# A nanobody against a Bacteroidota HMA domain

The target, from an HMA domain-containing protein of Bacteroidota: MKTENILVANLKCSGCANTITNKVGELKGIHSVVVDPEKDMVTVNYEESLSRDIITAKLLSLGYPEATAENGLLTQLKSYASCMIGRMAK

The starting nanobody, our binder: QVQLAESGGGLVQPGGSLRLSCSASGGDNKIDIRGWYRQAPGKQRELVASIELNKSQETNYADSVKGRFTISRDNVEKRVYLEMNNLKPEDTAVYYCNAKTNFALYWGQGTQVTVSS

In silico complex, binder last:
């Protein structure tokens, strides 16, 4: 049983959590999916027979690419900065 | 951390009966156990029965189990039951309960049901 905290881009709308939990939760080997929109994070608990790559590919296909070292920190910073500049829903 | 616990699985002969139970621990009181799924070897996980949390407690069943299985909810204890009667070899599978919130989805670890002569 493995637990992964996956930072994702584009986690901006209130409906994103429902889509992610439903679609990722249907993958064979998933035990739980928890979405934290404030941290742009998807936490999955899954059987070792399922691979992390399958989970991240599913997220990508839904429009939520992982924030990796190549694009994750930079994409997260750019996305966060853009969000802070003009669209405080708070 | 939410954990779902299934119980009541086992080995039975065709025509036998089992009662599955699902409960949640480690979460707040708003965990909504939605129903039961099953997965046979080599097959996709399929819905068996669901029960709505709303006032009507509307139920849904897979066609293959209608008339044989009954889902029910104990709202006080937050438990969901699956009464399985007239079991057939095709009902052999791991049975999972499912719970969901607005931001989370949980599966139980599963309970094995084996129907064989």
């Amino acid at each position: 049983m493995k637990t992964e905290n996956i930072l994702v881009a584009n986690l901006k709308c209130s409906g994103c959590a429902n889509t992610i939990t439903n679609k990722v939760g249907e993958l064979k080997g998933i035990h739980s999916v928890v979405v934290d929109p404030e941290k742009d994070m998807v936490t999955v608990n899954y059987e070792e027979s399922l691979s992390r790559d399958i989970i991240t590919a599913k997220l990508l296909s839904l429009g939520y690419p992982e924030a990796t070292a190549e694009n994750g920190l930079l994409t997260q910073l750019k996305s966060y900065a853009s969000c802070m500049i003009g669209r405080m829903a708070k | 951390q939410v954990q779902l616990a299934e119980s009541g699985g086992g080995l039975v002969q065709p025509g036998g009966s089992l009662r599955l139970s699902c409960s949640a621990s480690g979460g707040d009181n708003k965990i909504d156990i939605r129903g039961w799924y099953r997965q046979a070897p080599g097959k996709q996980r399929e819905l068996v029965a669901s029960i709505e949390l709303n006032k009507s407690q509307e139920t849904n069943y897979a066609d293959s189990v209608k008339g044989r299985f009954t889902i029910s909810r104990d709202n006080v204890e937050k438990r969901v039951y699956l009464e399985m009667n007239n079991l057939k070899p095709e009902d052999t599978a791991v049975y999972y309960c499912n719970a969901k919130t607005n931001f989370a989805l949980y599966w139980g670890q599963g309970t094995q049901v084996t129907v064989s002569s």

The site spans a helical face of the target (A17, N18, T21, N22, G25, E26), the loop residues L27 and I30, and a strand from H31 to V35. Numbering is sequential along each chain, not an antibody scheme. All structures and effects on binding here are computed estimates, and none has been measured.

The binder's CDR3 lies along that strand, with F103, L105 and the framework's W107 hydrogen-bonding backbone to backbone with target V35, V33 and H31. W107 also touches H31 and bonds to the backbone of G25. Among the other binder side chains, F103 rests on A17 and P37, A104 on V34, L105 on T21, and Y106 on S32 and V34, while K100 hydrogen-bonds to N18. This design is our first running best.

## CDR3 along the target's strand

Round 1. Does it help or hurt to change K to F at position 100, F to M at 103 and L to Q at 105?

Prediction: It hurts badly. The variant cannot be placed reliably on the target. F lacks the amine that bonded to target N18, and Q brings a polar amide to where L lay against T21. Either could contribute, as could losing the ring at 103.

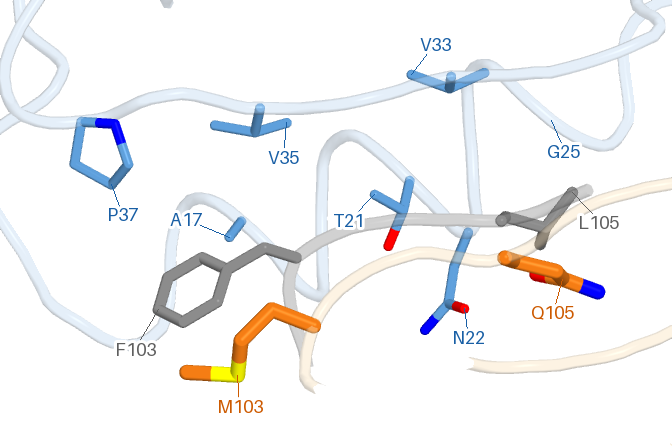
F to M at 103 and L to Q at 105, overlaid on the earlier pose near target A17, T21 and P37, with old side chains gray, new ones orange and target residues blue. The close-ups each come from a single predicted structure, whose polar contacts are dashed; a bond that most other predictions lack is treated as absent in the text.

Round 2. Is binding enhanced by F to W at position 103, L to Y at 105 and Y to G at 106?

Prediction: No, it is greatly diminished, and no dependable pose emerges. Larger rings may crowd the target around A17 and T21, while G removes the side chain that covered S32 and V34.

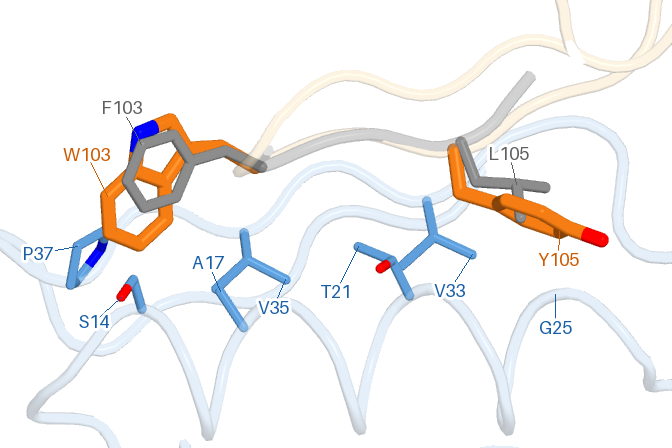
F to W at 103 and L to Y at 105, with target A17, T21 and P37.

Round 3. Should F to Y at position 103, A to T at 104 and L to I at 105 count as a gain of binding?

Prediction: No, as a large loss. The substitutions look conservative, yet the pose becomes uncertain. T and I both branch next to the backbone, which might fit poorly against target V34 and T21.

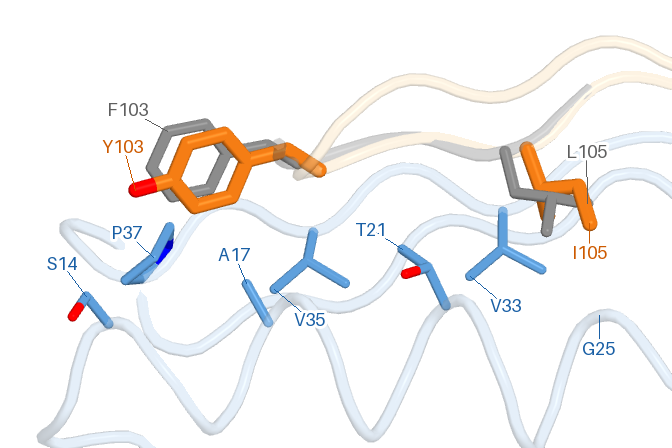
F to Y at 103 and L to I at 105, with target A17, T21 and V33.

Round 4. Does the binder gain or lose affinity with F to T at position 103 and L to G at 105?

Prediction: It loses a great deal, with no settled placement. Both substitutions remove hydrophobic surface that met the target, at A17 and P37 and at T21. G may also loosen the backbone that pairs with V33. We cannot tell which matters more.

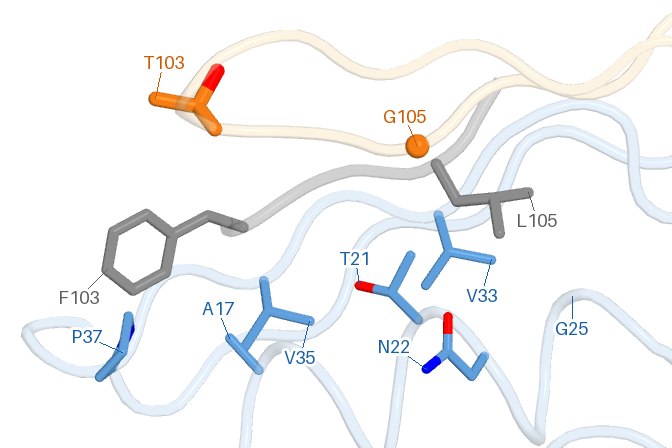
F to T at 103 and L to G at 105, with target A17, T21 and P37.

Round 5. Is binding tighter or looser after N to M at position 102 and F to P at 103?

Prediction: Much looser, and the docking is unreliable. Binder N102 only grazed target A17 and N18, but F103 paired with V35. Proline has no backbone NH to donate, so disrupted pairing is a plausible cause.

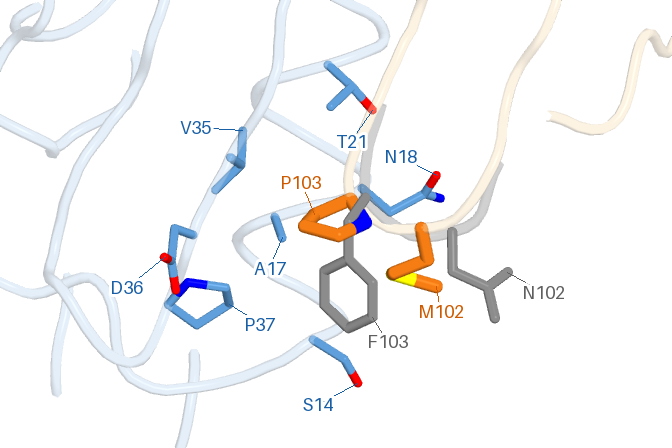
N to M at 102 and F to P at 103, with target A17, N18 and V35.

Round 6. What would you anticipate from L to A at position 105 and Y to V at 106?

Prediction: A steep decline, with no trustworthy pose. Both new residues are hydrophobic but smaller, and they probably leave target T21, S32 and V34 poorly covered.

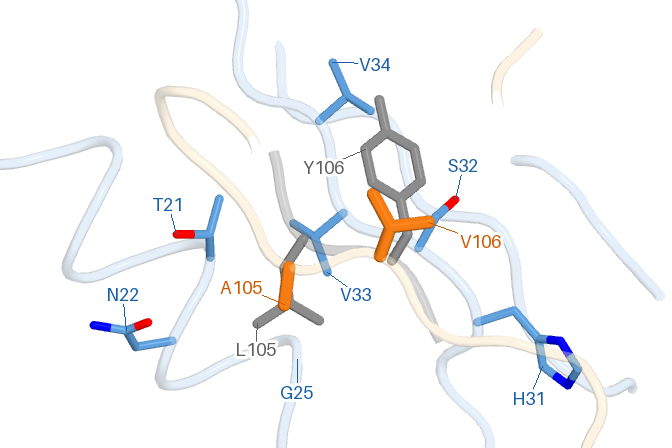
L to A at 105 and Y to V at 106, overlaid on the earlier pose near target T21, S32 and V34.

Round 7. Do L to G at position 105 and Y to N at 106 help or hurt?

Prediction: They hurt severely, leaving the arrangement unresolved. G offers target T21 no side chain, and a small polar N seems a poor replacement for a ring lying over V34.

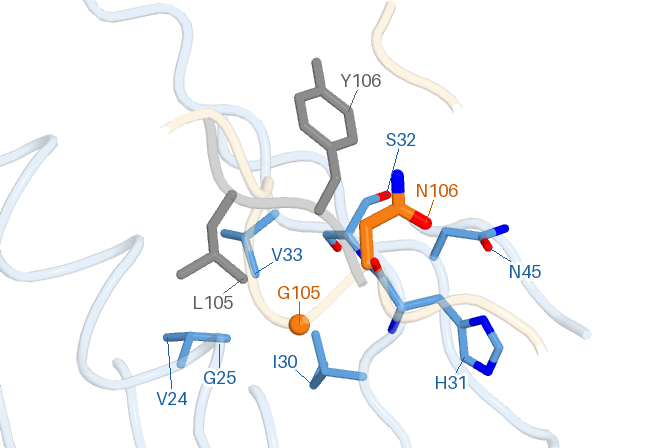
L to G at 105 and Y to N at 106, overlaid on the earlier pose near target H31, S32 and V33.

Round 8. Do A to G at position 104 and Y to D at 106 enhance binding?

Prediction: No, they sharply diminish it, and no firm pose is found. Both original side chains touched target V34. Removing a methyl group and placing a charge beside that valine probably spoils a shared hydrophobic patch.

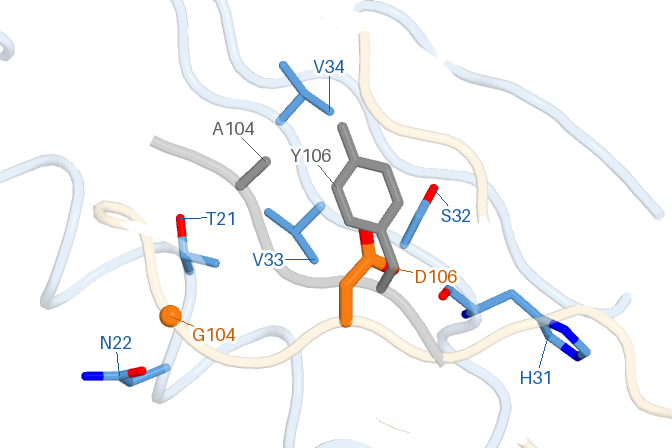
A to G at 104 and Y to D at 106, with target S32 and V34.

Round 9. Is a variant with T to S at position 101, F to T at 103 and L to M at 105 a gain-of-binding variant?

Prediction: Yes, it gains binding, and all three substitutions pass into the running best. M105 keeps the contact with target T21 and the backbone bond to V33, and now reaches G25. A flexible, unbranched chain may suit the space that a helical glycine leaves open.

T103 gives up the ring's packing on target A17 and P37 but stays paired with V35. S101 brushes N18 and T21, where T101 had no steady contact, and binder N102 gains a backbone bond to N18. No single substitution can take the credit. Still, T103 also appeared in round 4, so that loss probably depended on its neighbours, especially G105.

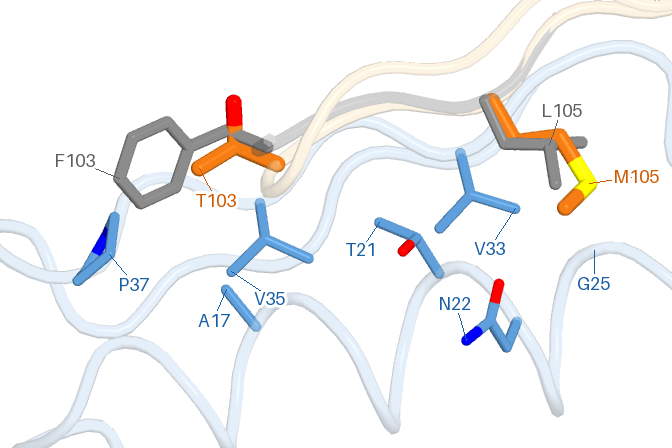
F to T at 103 and L to M at 105, with target A17, T21, G25 and V35.

Round 10. Is affinity gained or lost with M to L at position 105 and Y to L at 106?

Prediction: Much of it is lost, along with any clear pose. L105 gave a defined interface in the starting design, so suspicion falls on removing the ring from target S32 and V34. However, L may also suit the remodelled loop less well than M.

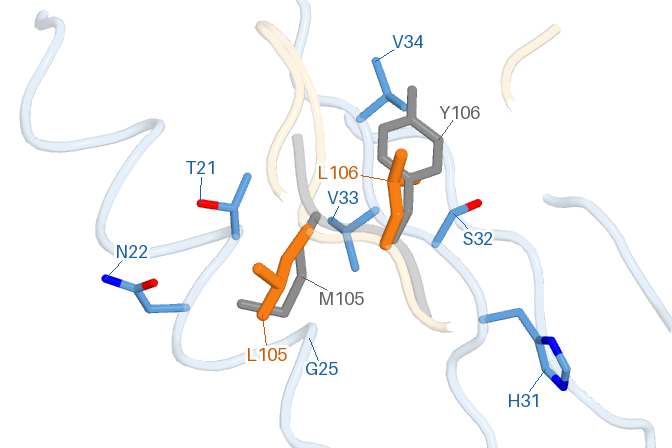
M to L at 105 and Y to L at 106, overlaid on the earlier pose near target T21, G25, S32 and V34.

## The other loops and CDR3

Round 11. Is binding tighter or looser after N to D at position 29 and D to K at 32, both in the binder's CDR1?

Prediction: Tighter, and this becomes the running best. Neither position touches the target steadily before or after, so the contacts do not explain the gain.

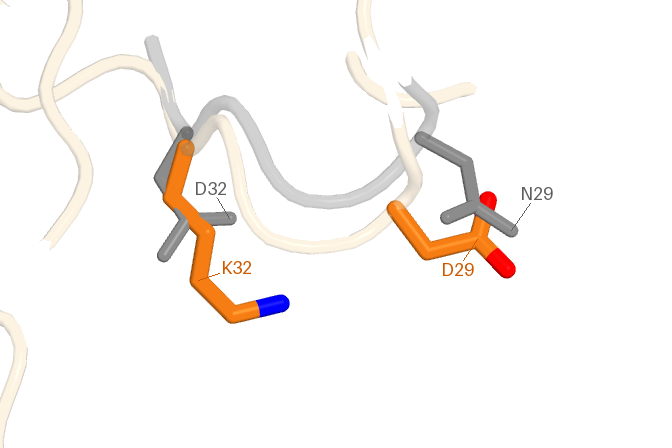
N to D at 29 and D to K at 32, with no target residue close enough to draw.

Round 12. What outcome would you expect from T to N at position 103, A to K at 104 and Y to W at 106?

Prediction: A marked decline, though this time there is a pose to inspect. N103 keeps the backbone bond to target V35 and the contact with A17 that T103 makes in the running best, and adds packing on V35. K104 still touches V34, but W106 meets only S32.

Elsewhere, binder M105 trades target T21 for V33, and N102 loses its backbone bond to N18. The loop seems to slip away from the helix, which suggests that strand pairing alone is not enough.

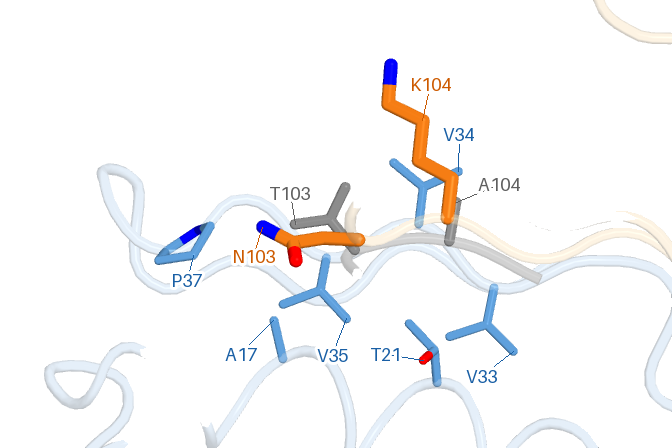
T to N at 103 and A to K at 104, with target A17, V34 and V35.

Round 13. Does it help or hurt to change K to S at position 30, S to P at 56 and M to K at 105?

Prediction: It hurts greatly, and the binder has no convincing placement. The CDR1 and CDR2 positions made no steady contact, so the likeliest cause is a charge where M105 lay against target T21 and G25. An indirect effect of the other two remains possible.

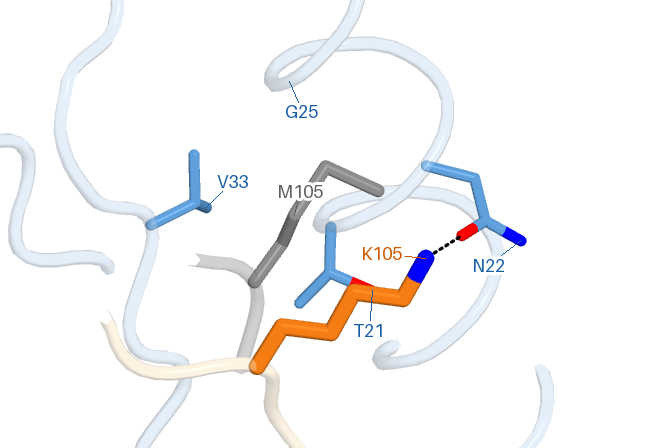
M to K at 105, with target T21, N22, G25 and V33.

Round 14. Is binding enhanced by I to L at position 31, Q to S at 57 and K to R at 100?

Prediction: Yes, it is enhanced, and the running best takes all three. By this stage binder K100 hydrogen-bonds to target N18, T21 and N22. R100 exchanges those bonds for a salt bridge with E26, which M105 now touches too. Arginine's long reach and broad charged group suit a glutamate. Binder positions 31 and 57 stay clear of the target, so the bridge is an appealing explanation, though it is not tested alone.

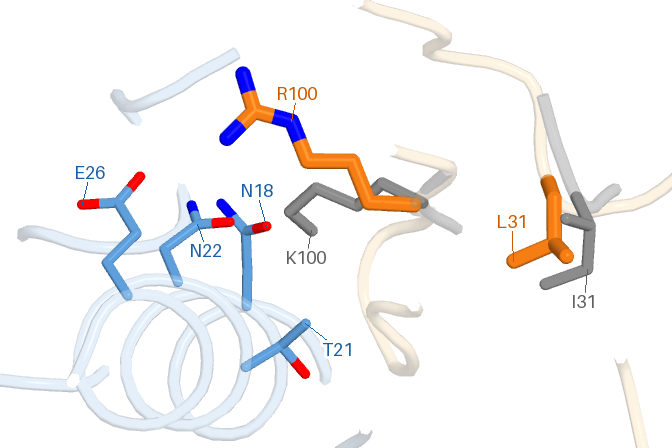
K to R at 100 and I to L at 31, with target N18, T21, N22 and E26.

Round 15. Should we expect a gain from R to M at position 34, E to D at 52 and M to G at 105?

Prediction: No, a heavy loss, with the pose left in doubt. Binder positions 34 and 52, in CDR1 and CDR2, had no steady target contact. G105 removes the side chain spanning target T21, G25 and E26, and it accompanied large losses in rounds 4 and 7 too.

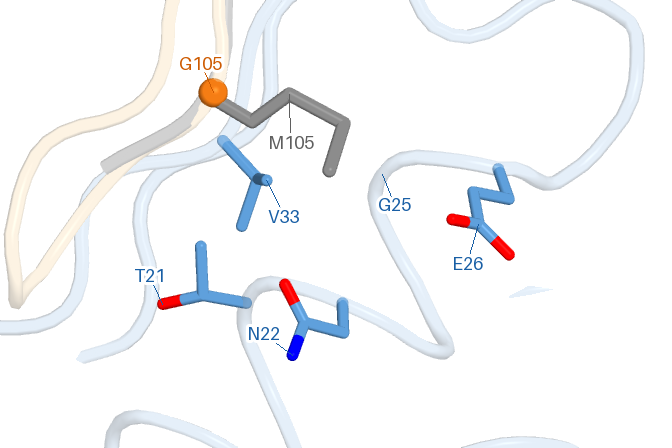
M to G at 105, overlaid on the earlier pose near target T21, G25 and E26.

Round 16. Does affinity rise or fall with A to K at position 104, M to H at 105 and Y to R at 106?

Prediction: It falls a long way, and no reliable complex forms in the model. Positive charges now flank target V34, and a rigid polar ring replaces the M that lay along the helix. Both sides of the binder's strand probably lose their fit.

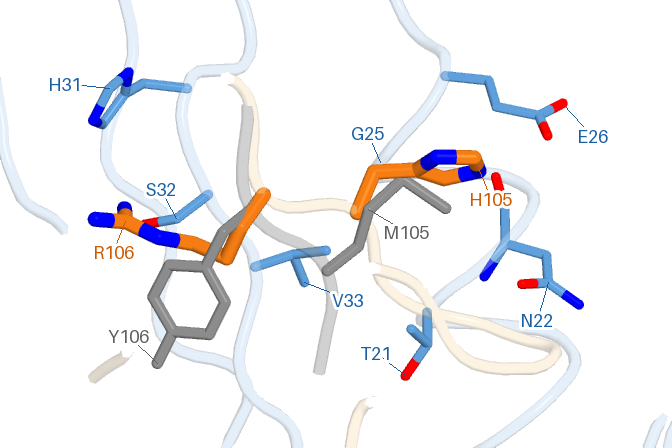
M to H at 105 and Y to R at 106, overlaid on the earlier pose near target T21, G25, E26 and S32.

## What this target wants

The best design overall comes from round 14 and carries the substitutions of rounds 9, 11 and 14. It is predicted to bind far better than the start, with a confidently modelled interface.

Its sequence: QVQLAESGGGLVQPGGSLRLSCSASGGDDKLKIRGWYRQAPGKQRELVASIELNKSSETNYADSVKGRFTISRDNVEKRVYLEMNNLKPEDTAVYYCNARSNTAMYWGQGTQVTVSS

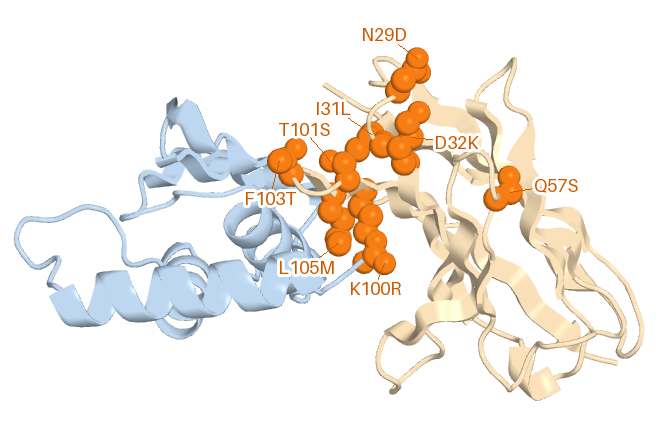
The whole final complex, with the target pale blue, the binder pale orange and side chains that differ from the start as orange spheres.

The predictions favor a binder whose backbone at 103, 105 and 107 pairs with target V35, V33 and H31 while it also holds the helix. That hold comes from a flexible, hydrophobic M105 across T21, G25 and E26, a positively charged R100 reaching E26, and N102 bonding through its backbone to N18 and T21. On the strand, they favor a small A104 and an aromatic Y106 sharing target V34, with Y106 also covering S32. A small T suffices at 103 in this setting. W107, never varied, contacts target H31 and G25.

The predictions argue against proline at 103, against tiny, polar or charged residues at 105, and against replacing A104 or Y106, even with another aromatic at 106. Every round changes several residues at once, so these preferences remain inferences from combinations.